The target is PTS sugar transporter subunit IIA from Lacrimispora sp.

Target sequence: MLKEMLKNKITVMNQAGGWQEAIRIAAVPLLEEEFIQGEYVNAMINSVQENGPYIVILPQIAIPHARPENGVLKTGLSMLKLSDSVVFPGSIEVRLLIILAAKDSDRHMELISELAEVLMEDDIVNGILAAKVPEEIMELL

Starting minibinder sequence: MKRVEILKRILEKVAKSGNPKRKVERFKNIVETYFKLYPDDEEVKKLLELIEEILEELEEEEKRR

Predicted starting complex, target first:
């Protein structure tokens, strides 16, 4: 399920101009395929500013998300992997952003279950962080 | 199947893995991203309480070794 959801939704690049830009770039595949509206991107950025970086689950890894009524059209994921970190509020460095767009709480729970199975495996996480192209990440899924 | 059953199965697997404390902490953080949006979810609240009990148990085992 995770591999299928991320097909053609993985971006690998060297750096971004900041954490807000990183969220915007990570969201592009979901915007282009109409999984989310621009409102959702704004909601994710606002949530970090209002609530702090609670979406940073581990060093280097964030799962940006917001409430579904703020512009989620379809349940999906996208990923941005950076070679150079961006700094989130609280001086927290992030290199992997996984945009989580869930239509409701049940879809949200399904997505975090799928993500947990992958993110609990150190070899997979290290492989993702070392990847140079999206295909290398897809092979780990 | 209940909404949190899959999460409980992942927790059981992770708690029995090599390096369980670090992996259970990571799992907790992932579950908390959901709970932040849905704090009324009693099933997830109980799951988080179970996770804390497991972390305390793992901490005590670490001290005895």
């Amino acid at each position: 399920m995770l591999k299928e959801m991320l097909k053609n939704k993985i971006t690998v690049m060297n750096q971004a101009g900041g954490w807000q830009e990183a969220i915007r770039i990570a969201a592009v595949p979901l915007l282009e395929e109409e999984f989310i509206q621009g409102e959702y991107v704004n909601a994710m950025i606002n949530s970090v500013q209002e609530n702090g970086p609670y979406i940073v689950i581990l060093p280097q890894i964030a799962i940006p998300h917001a409430r579904p009524e703020n512009g989620v059209l379809k349940t999906g994921l996208s990923m941005l992997k950076l070679s150079d970190s961006v700094v989130f509020p609280g001086s927290i460095e992030v290199r992997l952003l996984i945009i989580l767009a869930a239509k409701d709480s049940d879809r949200h729970m399904e997505l975090i279950s799928e993500l947990a199975e992958v993110l609990m495996e150190d070899d997979i996480v290290n492989g993702i962080l070392a990847a140079k192209v999206p295909e290398e990440i897809m092979e780990l899924l | 199947m209940k909404r949190v059953e899959i999460l409980k199965r992942i927790l059981e697997k992770v708690a029995k893995s090599g390096n369980p404390k670090r992996k259970v902490e990571r799992f907790k953080n992932i579950v908390e991203t959901y709970f932040k949006l849905y704090p009324d979810d009693e099933e997830v609240k109980k799951l988080l309480e179970l996770i804390e009990e497991i972390l305390e148990e793992l901490e005590e085992e670490e001290k005895r070794r």

Every structure and every effect on binding described here is predicted by computer, not measured.

## Mutant 1: Leu37Arg/Asp41Glu

Leu37, on the binder's second helix, rests against the target's His65 and makes a backbone hydrogen bond to Arg67. The binder's loop residue Asp41 only grazes target Met109.

The mutant is predicted to bind more weakly, so the starting design remains the parent. Arg37 lies against the target's His108 and Arg67, and repulsion between the two arginines may be the cost. Glu41 stays on the fringe.

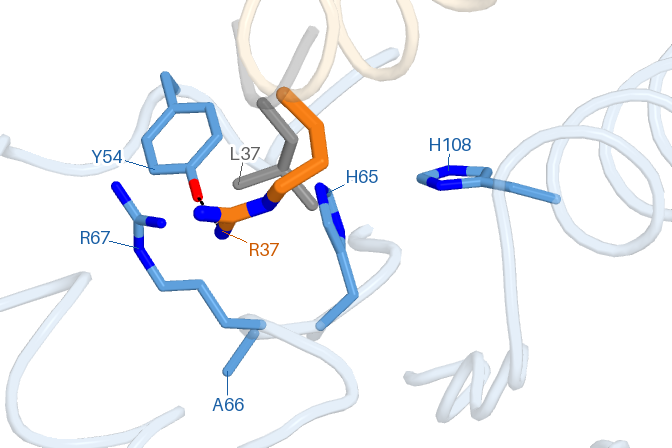
Leu37Arg, with the old side chain in gray, the new one in orange, and target residues including His65, Arg67 and His108 in blue. Dashes in these pictures mark polar contacts in a single prediction; a bond that most other predictions lack is treated as absent in the text.

## Mutant 2: Leu7His/Asn29Asp

Leu7, on the first helix, sits against the target's Met109, Ile112 and Ser113. Asn29, on the second, touches target Ile57 and hydrogen-bonds to its backbone.

Predicted binding weakens, and the parent stays. His7 bonds to the backbone of Met109 but leaves Ile112, while Asp29 loses the bond to Ile57. Either a polar ring on a greasy patch or the missing amide donor could be responsible.

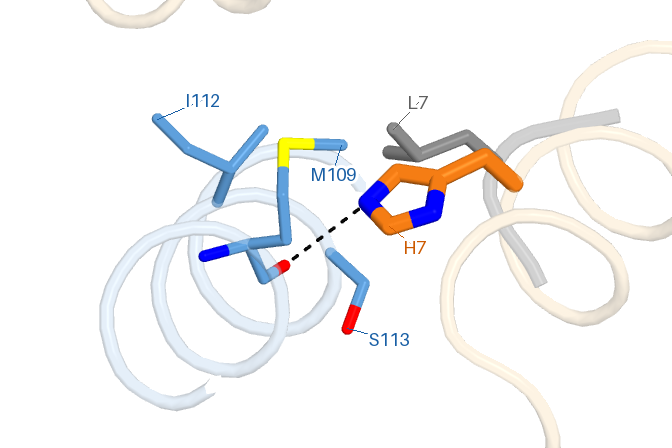
Leu7His beside the target's Met109, Ile112 and Ser113.

## Mutant 3: Ile30Val/Tyr38Ile

Ile30 reaches from the second helix into a hydrophobic cluster on the target: Ile57, Ile112, Ala116 and Leu119. Tyr38, in the following loop, leans on target Ser105 and His108.

This pair is predicted to bind much more weakly and is dropped. The shorter Val30 keeps only Ile112, and Ile38 has no lasting contact. Lost packing probably explains the result, though the two sites cannot be separated.

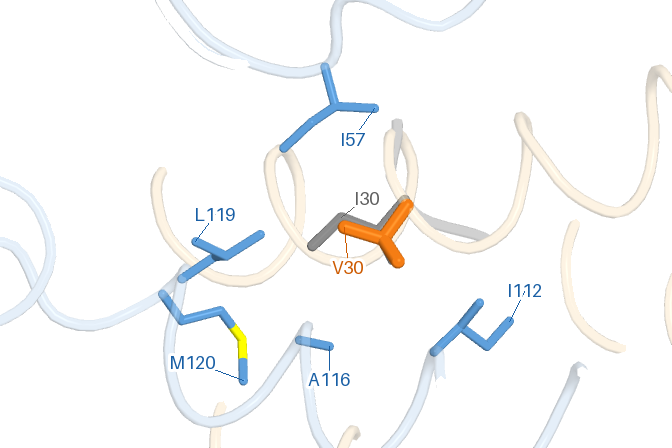
Ile30Val among the target's Ile57, Ile112, Ala116 and Leu119.

## Mutant 4: Lys23Met/Lys36Ala

Both lysines belong to the second helix. Lys23 touches the target's Met120 and hydrogen-bonds to its backbone, while Lys36 lies along target Asn51 and Tyr54.

Predicted binding hardly moves, and the parent is kept. Met23 still touches Met120, without the bond, and Ala36 retains Tyr54. Neither lysine's charge appears essential.

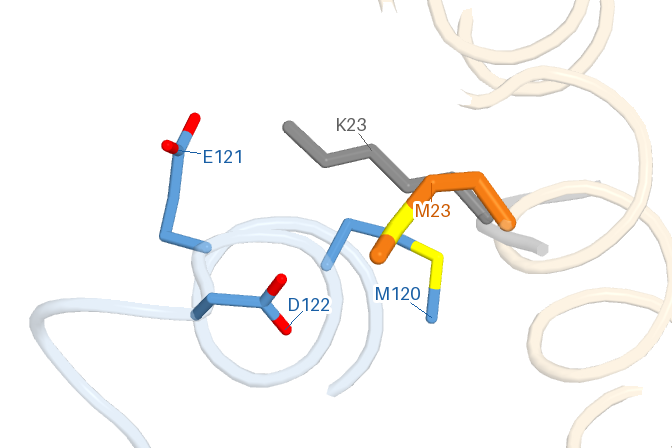
Lys23Met near the target's Met120, Glu121 and Asp122.

## Mutant 5: Lys13Arg/Arg26Ser

Lys13, on the first helix, has no stable partner. Arg26, on the second, touches the target's Leu58 and Met120, bonds to the backbone of Leu119 and forms a salt bridge with Asp122.

The mutant is predicted to bind more tightly and becomes the parent. Arg13 forms a salt bridge with target Glu117, while Ser26 keeps only Leu58. Arginine's longer reach at 13 may supply the gain, but the contacts do not explain why so much can be given up at 26.

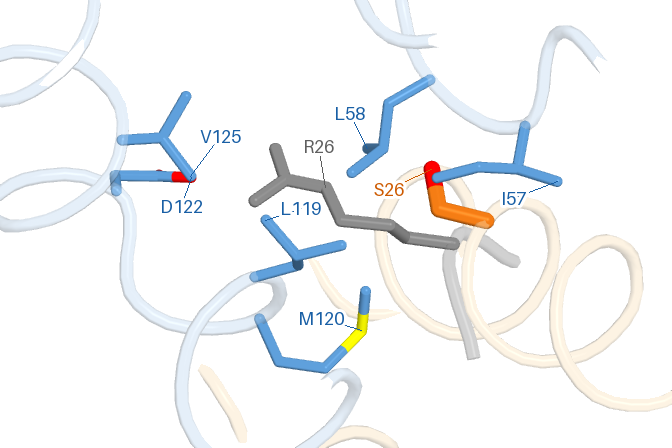
Arg26Ser with target residues including Leu58, Leu119, Met120 and Asp122.

## Mutant 6: Leu7Ile/Leu37Ile

In this parent, Leu7 contacts the target's Ile112 and Ser113, and Leu37 contacts its His65 and Arg67.

With two isoleucines, the design is predicted to bind far more weakly, and neither is kept. Yet Ile7 adds target Met109 and Ile37 adds target His108, so the contacts offer little explanation. Isoleucine branches closer to the backbone than leucine, which might fit poorly at one of these helical sites.

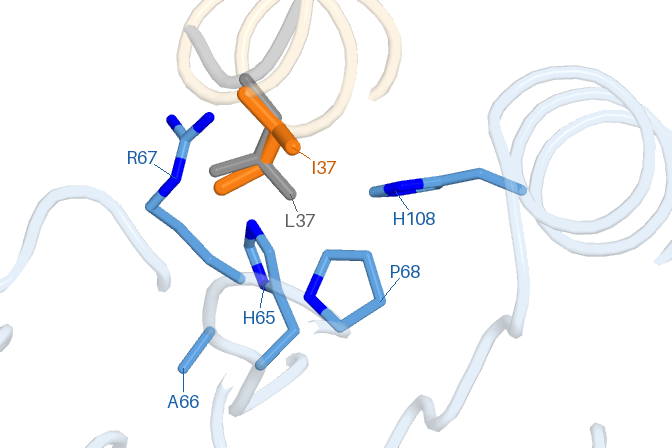
Leu37Ile beside the target's His65, Arg67 and His108.

## Mutant 7: Arg13Leu/Tyr34Trp

Arg13 pairs with the target's Glu117. Tyr34, on the second helix, nestles among target Ser105, His108, Met109 and Ile112.

Predicted binding falls sharply, leaving the parent in place. Leu13 cannot form the salt bridge, and Trp34 hydrogen-bonds to Ser105 but loses Ile112. Both the missing charge and the bulkier ring may contribute.

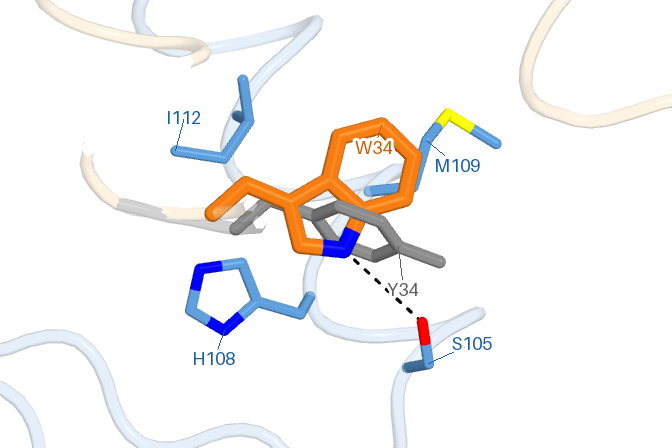
Tyr34Trp among the target's Ser105, His108, Met109 and Ile112.

## Mutant 8: Tyr34Met/Leu37Met

Methionine replaces both Tyr34, whose ring spans the target surface from Ser105 to Ile112, and Leu37, next to target His65 and Arg67.

The result is weaker predicted binding, and the parent stands. Met34 keeps tyrosine's partners and Met37 adds target Ala66 and His108, but the binder's Thr33 loses its backbone hydrogen bond to His65. That loss may matter, as may trading a rigid ring for a flexible chain.

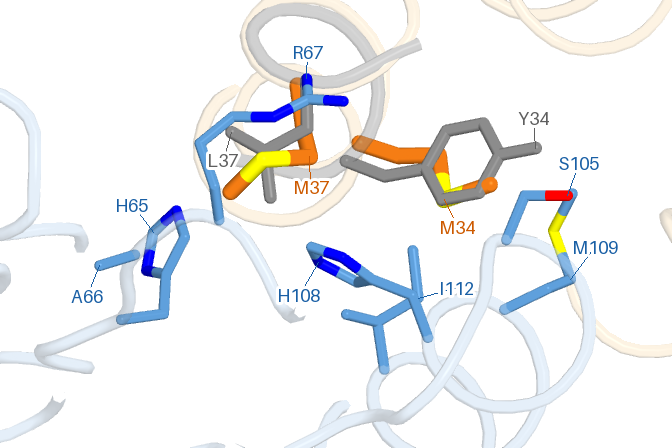
Tyr34Met/Leu37Met with target residues including His65, Arg67, His108 and Ile112.

## Mutant 9: Ile6Met/Leu37Ile

Ile6, on the first helix, only brushes the target's Ser113 and Glu117. Leu37 again starts against target His65 and Arg67.

The mutant is predicted to bind about as well as the parent and is not adopted. Met6 settles onto Ser113 and Glu117, and Ile37 adds target Ala66 and His108, to no net benefit. Since Leu37Ile is tolerated here, Leu7Ile becomes the likelier problem in mutant 6.

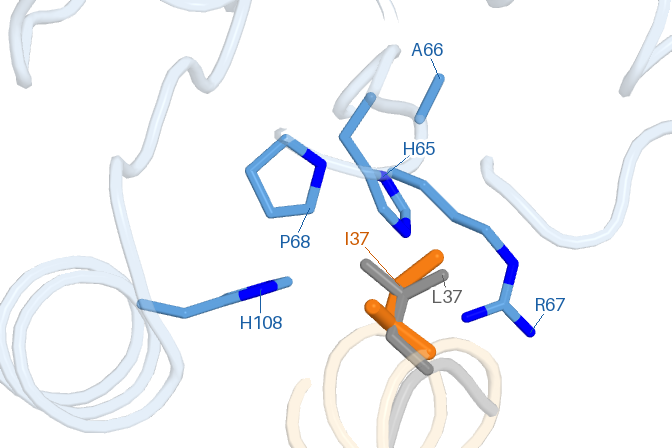
Leu37Ile near the target's His65, Ala66, Arg67 and His108.

## Mutant 10: Leu7Ile/Leu37Glu

The binder gives up Leu7, against target Ile112 and Ser113, and Leu37, against target His65 and Arg67.

Much weaker binding is predicted, so the parent is unchanged. Glu37 keeps its neighbors and gains others, including a hydrogen bond to target Tyr54, while Ile7 trades Ile112 for Met109. Both mutants carrying Leu7Ile fare badly, which suggests that position 7 needs leucine's shape.

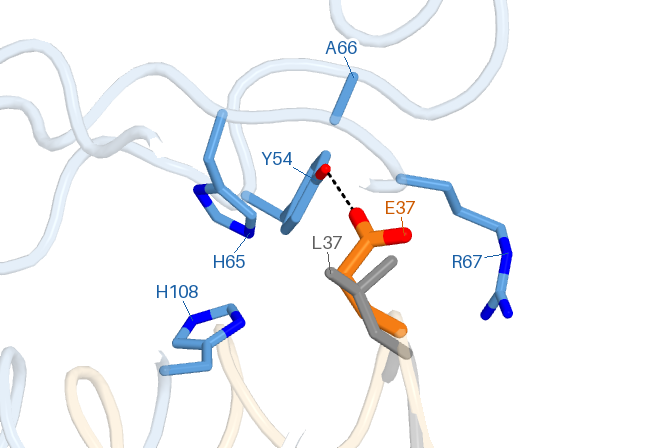
Leu37Glu beside the target's Tyr54, His65, Arg67 and His108.

## Mutant 11: Val4Thr/Ile6Gln

Val4, in the binder's opening loop, touches the target's Met109. Ile6 makes only glancing contact with target Ser113 and Glu117.

This design is predicted to bind more tightly, and both mutations are carried forward. Thr4 keeps Met109, while Gln6 rests on Ser113 and hydrogen-bonds to the target's Glu114 and Glu117. An amide probably suits this acidic patch better than a hydrocarbon does, although Thr4 may share the credit.

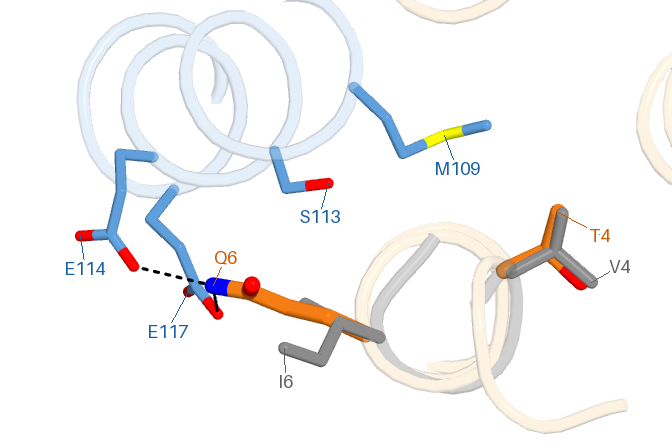
Val4Thr/Ile6Gln with the target's Met109, Ser113, Glu114 and Glu117.

## Mutant 12: Phe27Leu/Leu37Asp

Phe27, on the second helix, covers the target's Ala116 and Met120. Leu37 touches target His65 and makes a backbone hydrogen bond to Arg67.

Predicted binding is essentially level, and the parent stays. Leu27 scarcely reaches its partners, and Asp37 keeps only the backbone bond. The binder's Ser26 now touches Met120, which may offset some of the lost packing.

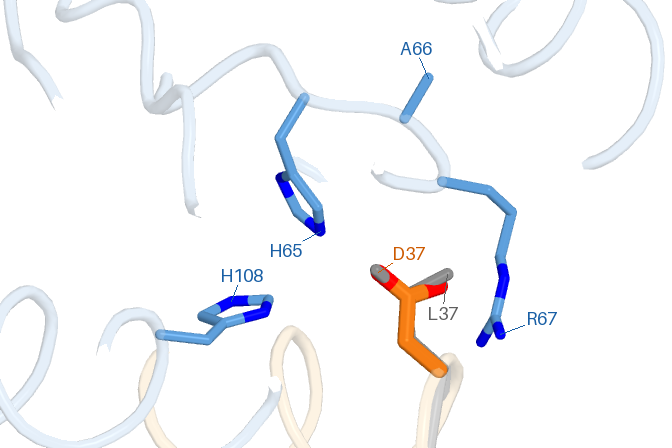
Leu37Asp near the target's His65, Ala66, Arg67 and His108.

## Mutant 13: Arg13Leu/Lys23Asp

In the current parent, Arg13 forms salt bridges with the target's Glu117 and Glu121. Lys23 bonds to the backbone of target Met120.

The mutant is predicted to bind more weakly and is set aside. Leu13 loses both bridges, and Asp23 only skims Met120. Removing two positive charges and adding a negative one probably suits this acidic surface poorly.

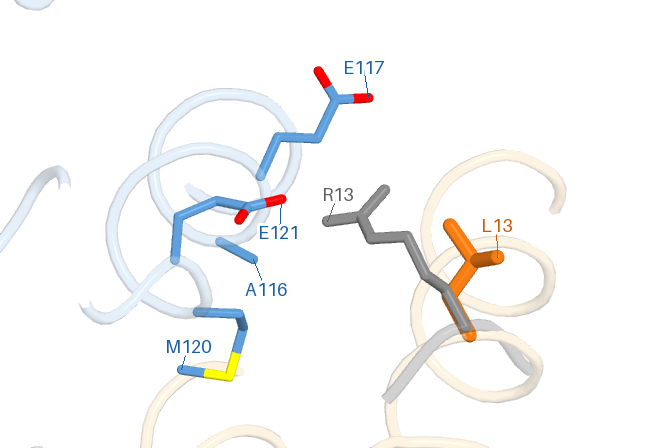
Arg13Leu with the target's Ala116, Glu117, Met120 and Glu121.

## Mutant 14: Asn19Lys/Lys36Met

Asn19, in the loop between the first two helices, has no regular contact with the target. Lys36 lies against target Asn51 and Tyr54.

Little changes in predicted binding, and the parent is retained. Lys19 finds no partner either, and Met36 keeps both neighbors, suggesting that lysine serves there mainly through its hydrocarbon stem.

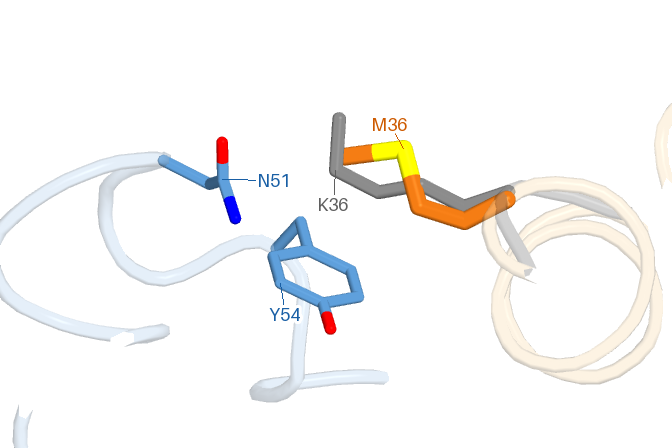
Lys36Met beside the target's Asn51 and Tyr54.

## Mutant 15: Thr33Ser/Lys36Met

Thr33, on the second helix, touches the target's His65 and makes a backbone hydrogen bond to it. Lys36 adjoins target Asn51 and Tyr54.

The mutant is predicted to bind much like the parent, which it does not replace. Ser33 loses the packing but preserves the bond, and Met36 holds lysine's contacts. Threonine's methyl group seems dispensable.

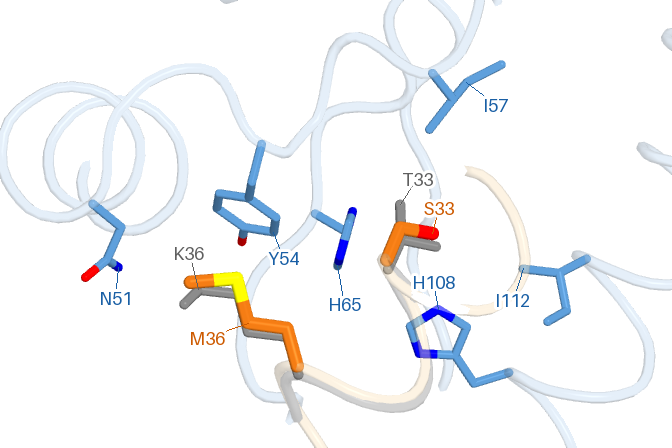
Thr33Ser/Lys36Met with target residues including Asn51, Tyr54 and His65.

## Mutant 16: Arg13Val/Lys36Thr

Arg13 bridges the target's Glu117 and Glu121, while Lys36 runs along its Asn51 and Tyr54.

The prediction is for weaker binding, so both mutations are discarded. Val13 has no lasting contact, and Thr36 merely grazes target His65. Position 36 has tolerated alanine and methionine, so the lost salt bridges are the likelier cause, though threonine may cost something too.

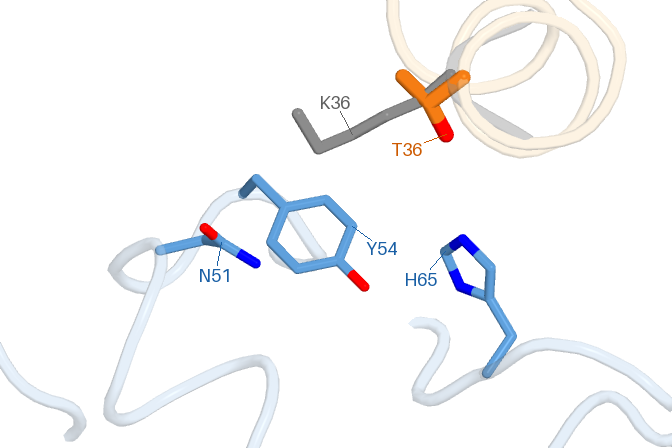
Lys36Thr near the target's Asn51, Tyr54 and His65.

## Mutant 17: Arg22Trp/Ile30Pro

Arg22, on the second helix, forms a salt bridge with the target's Asp122. Ile30 fills the target cluster of Ile57, Ile112, Ala116 and Leu119.

This mutant is predicted to bind far more weakly and is dropped. Trp22 trades the bridge for contact with target Leu58, and Pro30 hardly reaches Ile112. The binder's Asn29 and Thr33 also lose their hydrogen bonds to the target, as might be expected if proline distorts the helix.

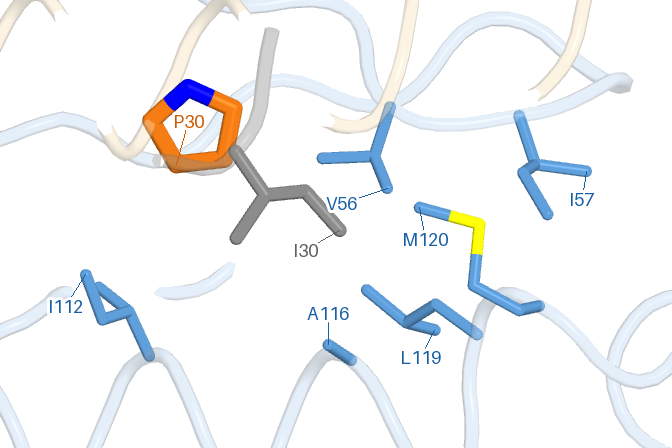
Ile30Pro among the target's Ile57, Ile112, Ala116 and Leu119.

## Mutant 18: Gln6Arg/Phe27Leu

Gln6 touches the target's Ser113 and hydrogen-bonds to Glu114 and Glu117. Phe27 lies over target Ala116 and Met120.

No clear change in binding is predicted, and the parent remains. Arg6 forms salt bridges with both glutamates, while Leu27 largely withdraws from the target. Phe27Leu also appeared in a neutral pair earlier, so arginine and glutamine may serve about equally at 6.

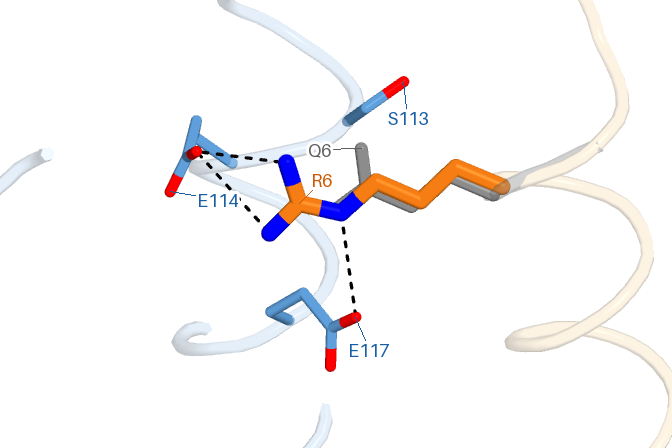
Gln6Arg beside the target's Ser113, Glu114 and Glu117.

## What this target wants

The best design is mutant 11, which carries Val4Thr/Ile6Gln/Lys13Arg/Arg26Ser. It is predicted to bind more tightly than the starting design, and its interface is modelled with confidence.

Final sequence: MKRTEQLKRILERVAKSGNPKRKVESFKNIVETYFKLYPDDEEVKKLLELIEEILEELEEEEKRR

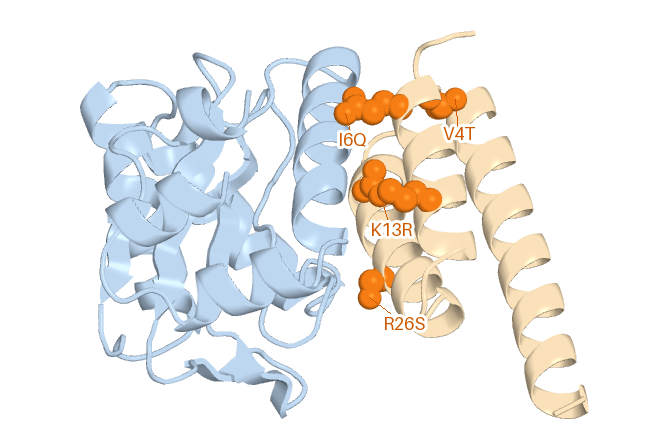
The final complex, with the target in pale blue, the binder in pale orange, and side chains that differ from the start as orange spheres.

Because the mutations came in pairs, lessons about single positions are inferences. The predictions favor a hydrophobic center made of the binder's Leu7, Ile30 and Tyr34, which together cover the target's Ile57, Met109, Ile112, Ala116 and Leu119, with binder Tyr38 alongside. Facing the target's Glu114, Glu117 and Glu121, they favor arginine at binder position 13 and a long hydrogen-bond donor, glutamine or arginine, at 6. The best design also keeps Arg22 paired with target Asp122, and the hydrogen bonds from Asn29 and Thr33 to target Ile57 and His65.

Binder positions 23, 26, 27, 33, 36 and 37 each accept at least one substitute. The changes to avoid, by these predictions, are isoleucine or histidine at 7, valine or proline at 30, replacing either of the two interface tyrosines, a hydrophobic residue at 13, and a positive charge at 37 beside the target's Arg67.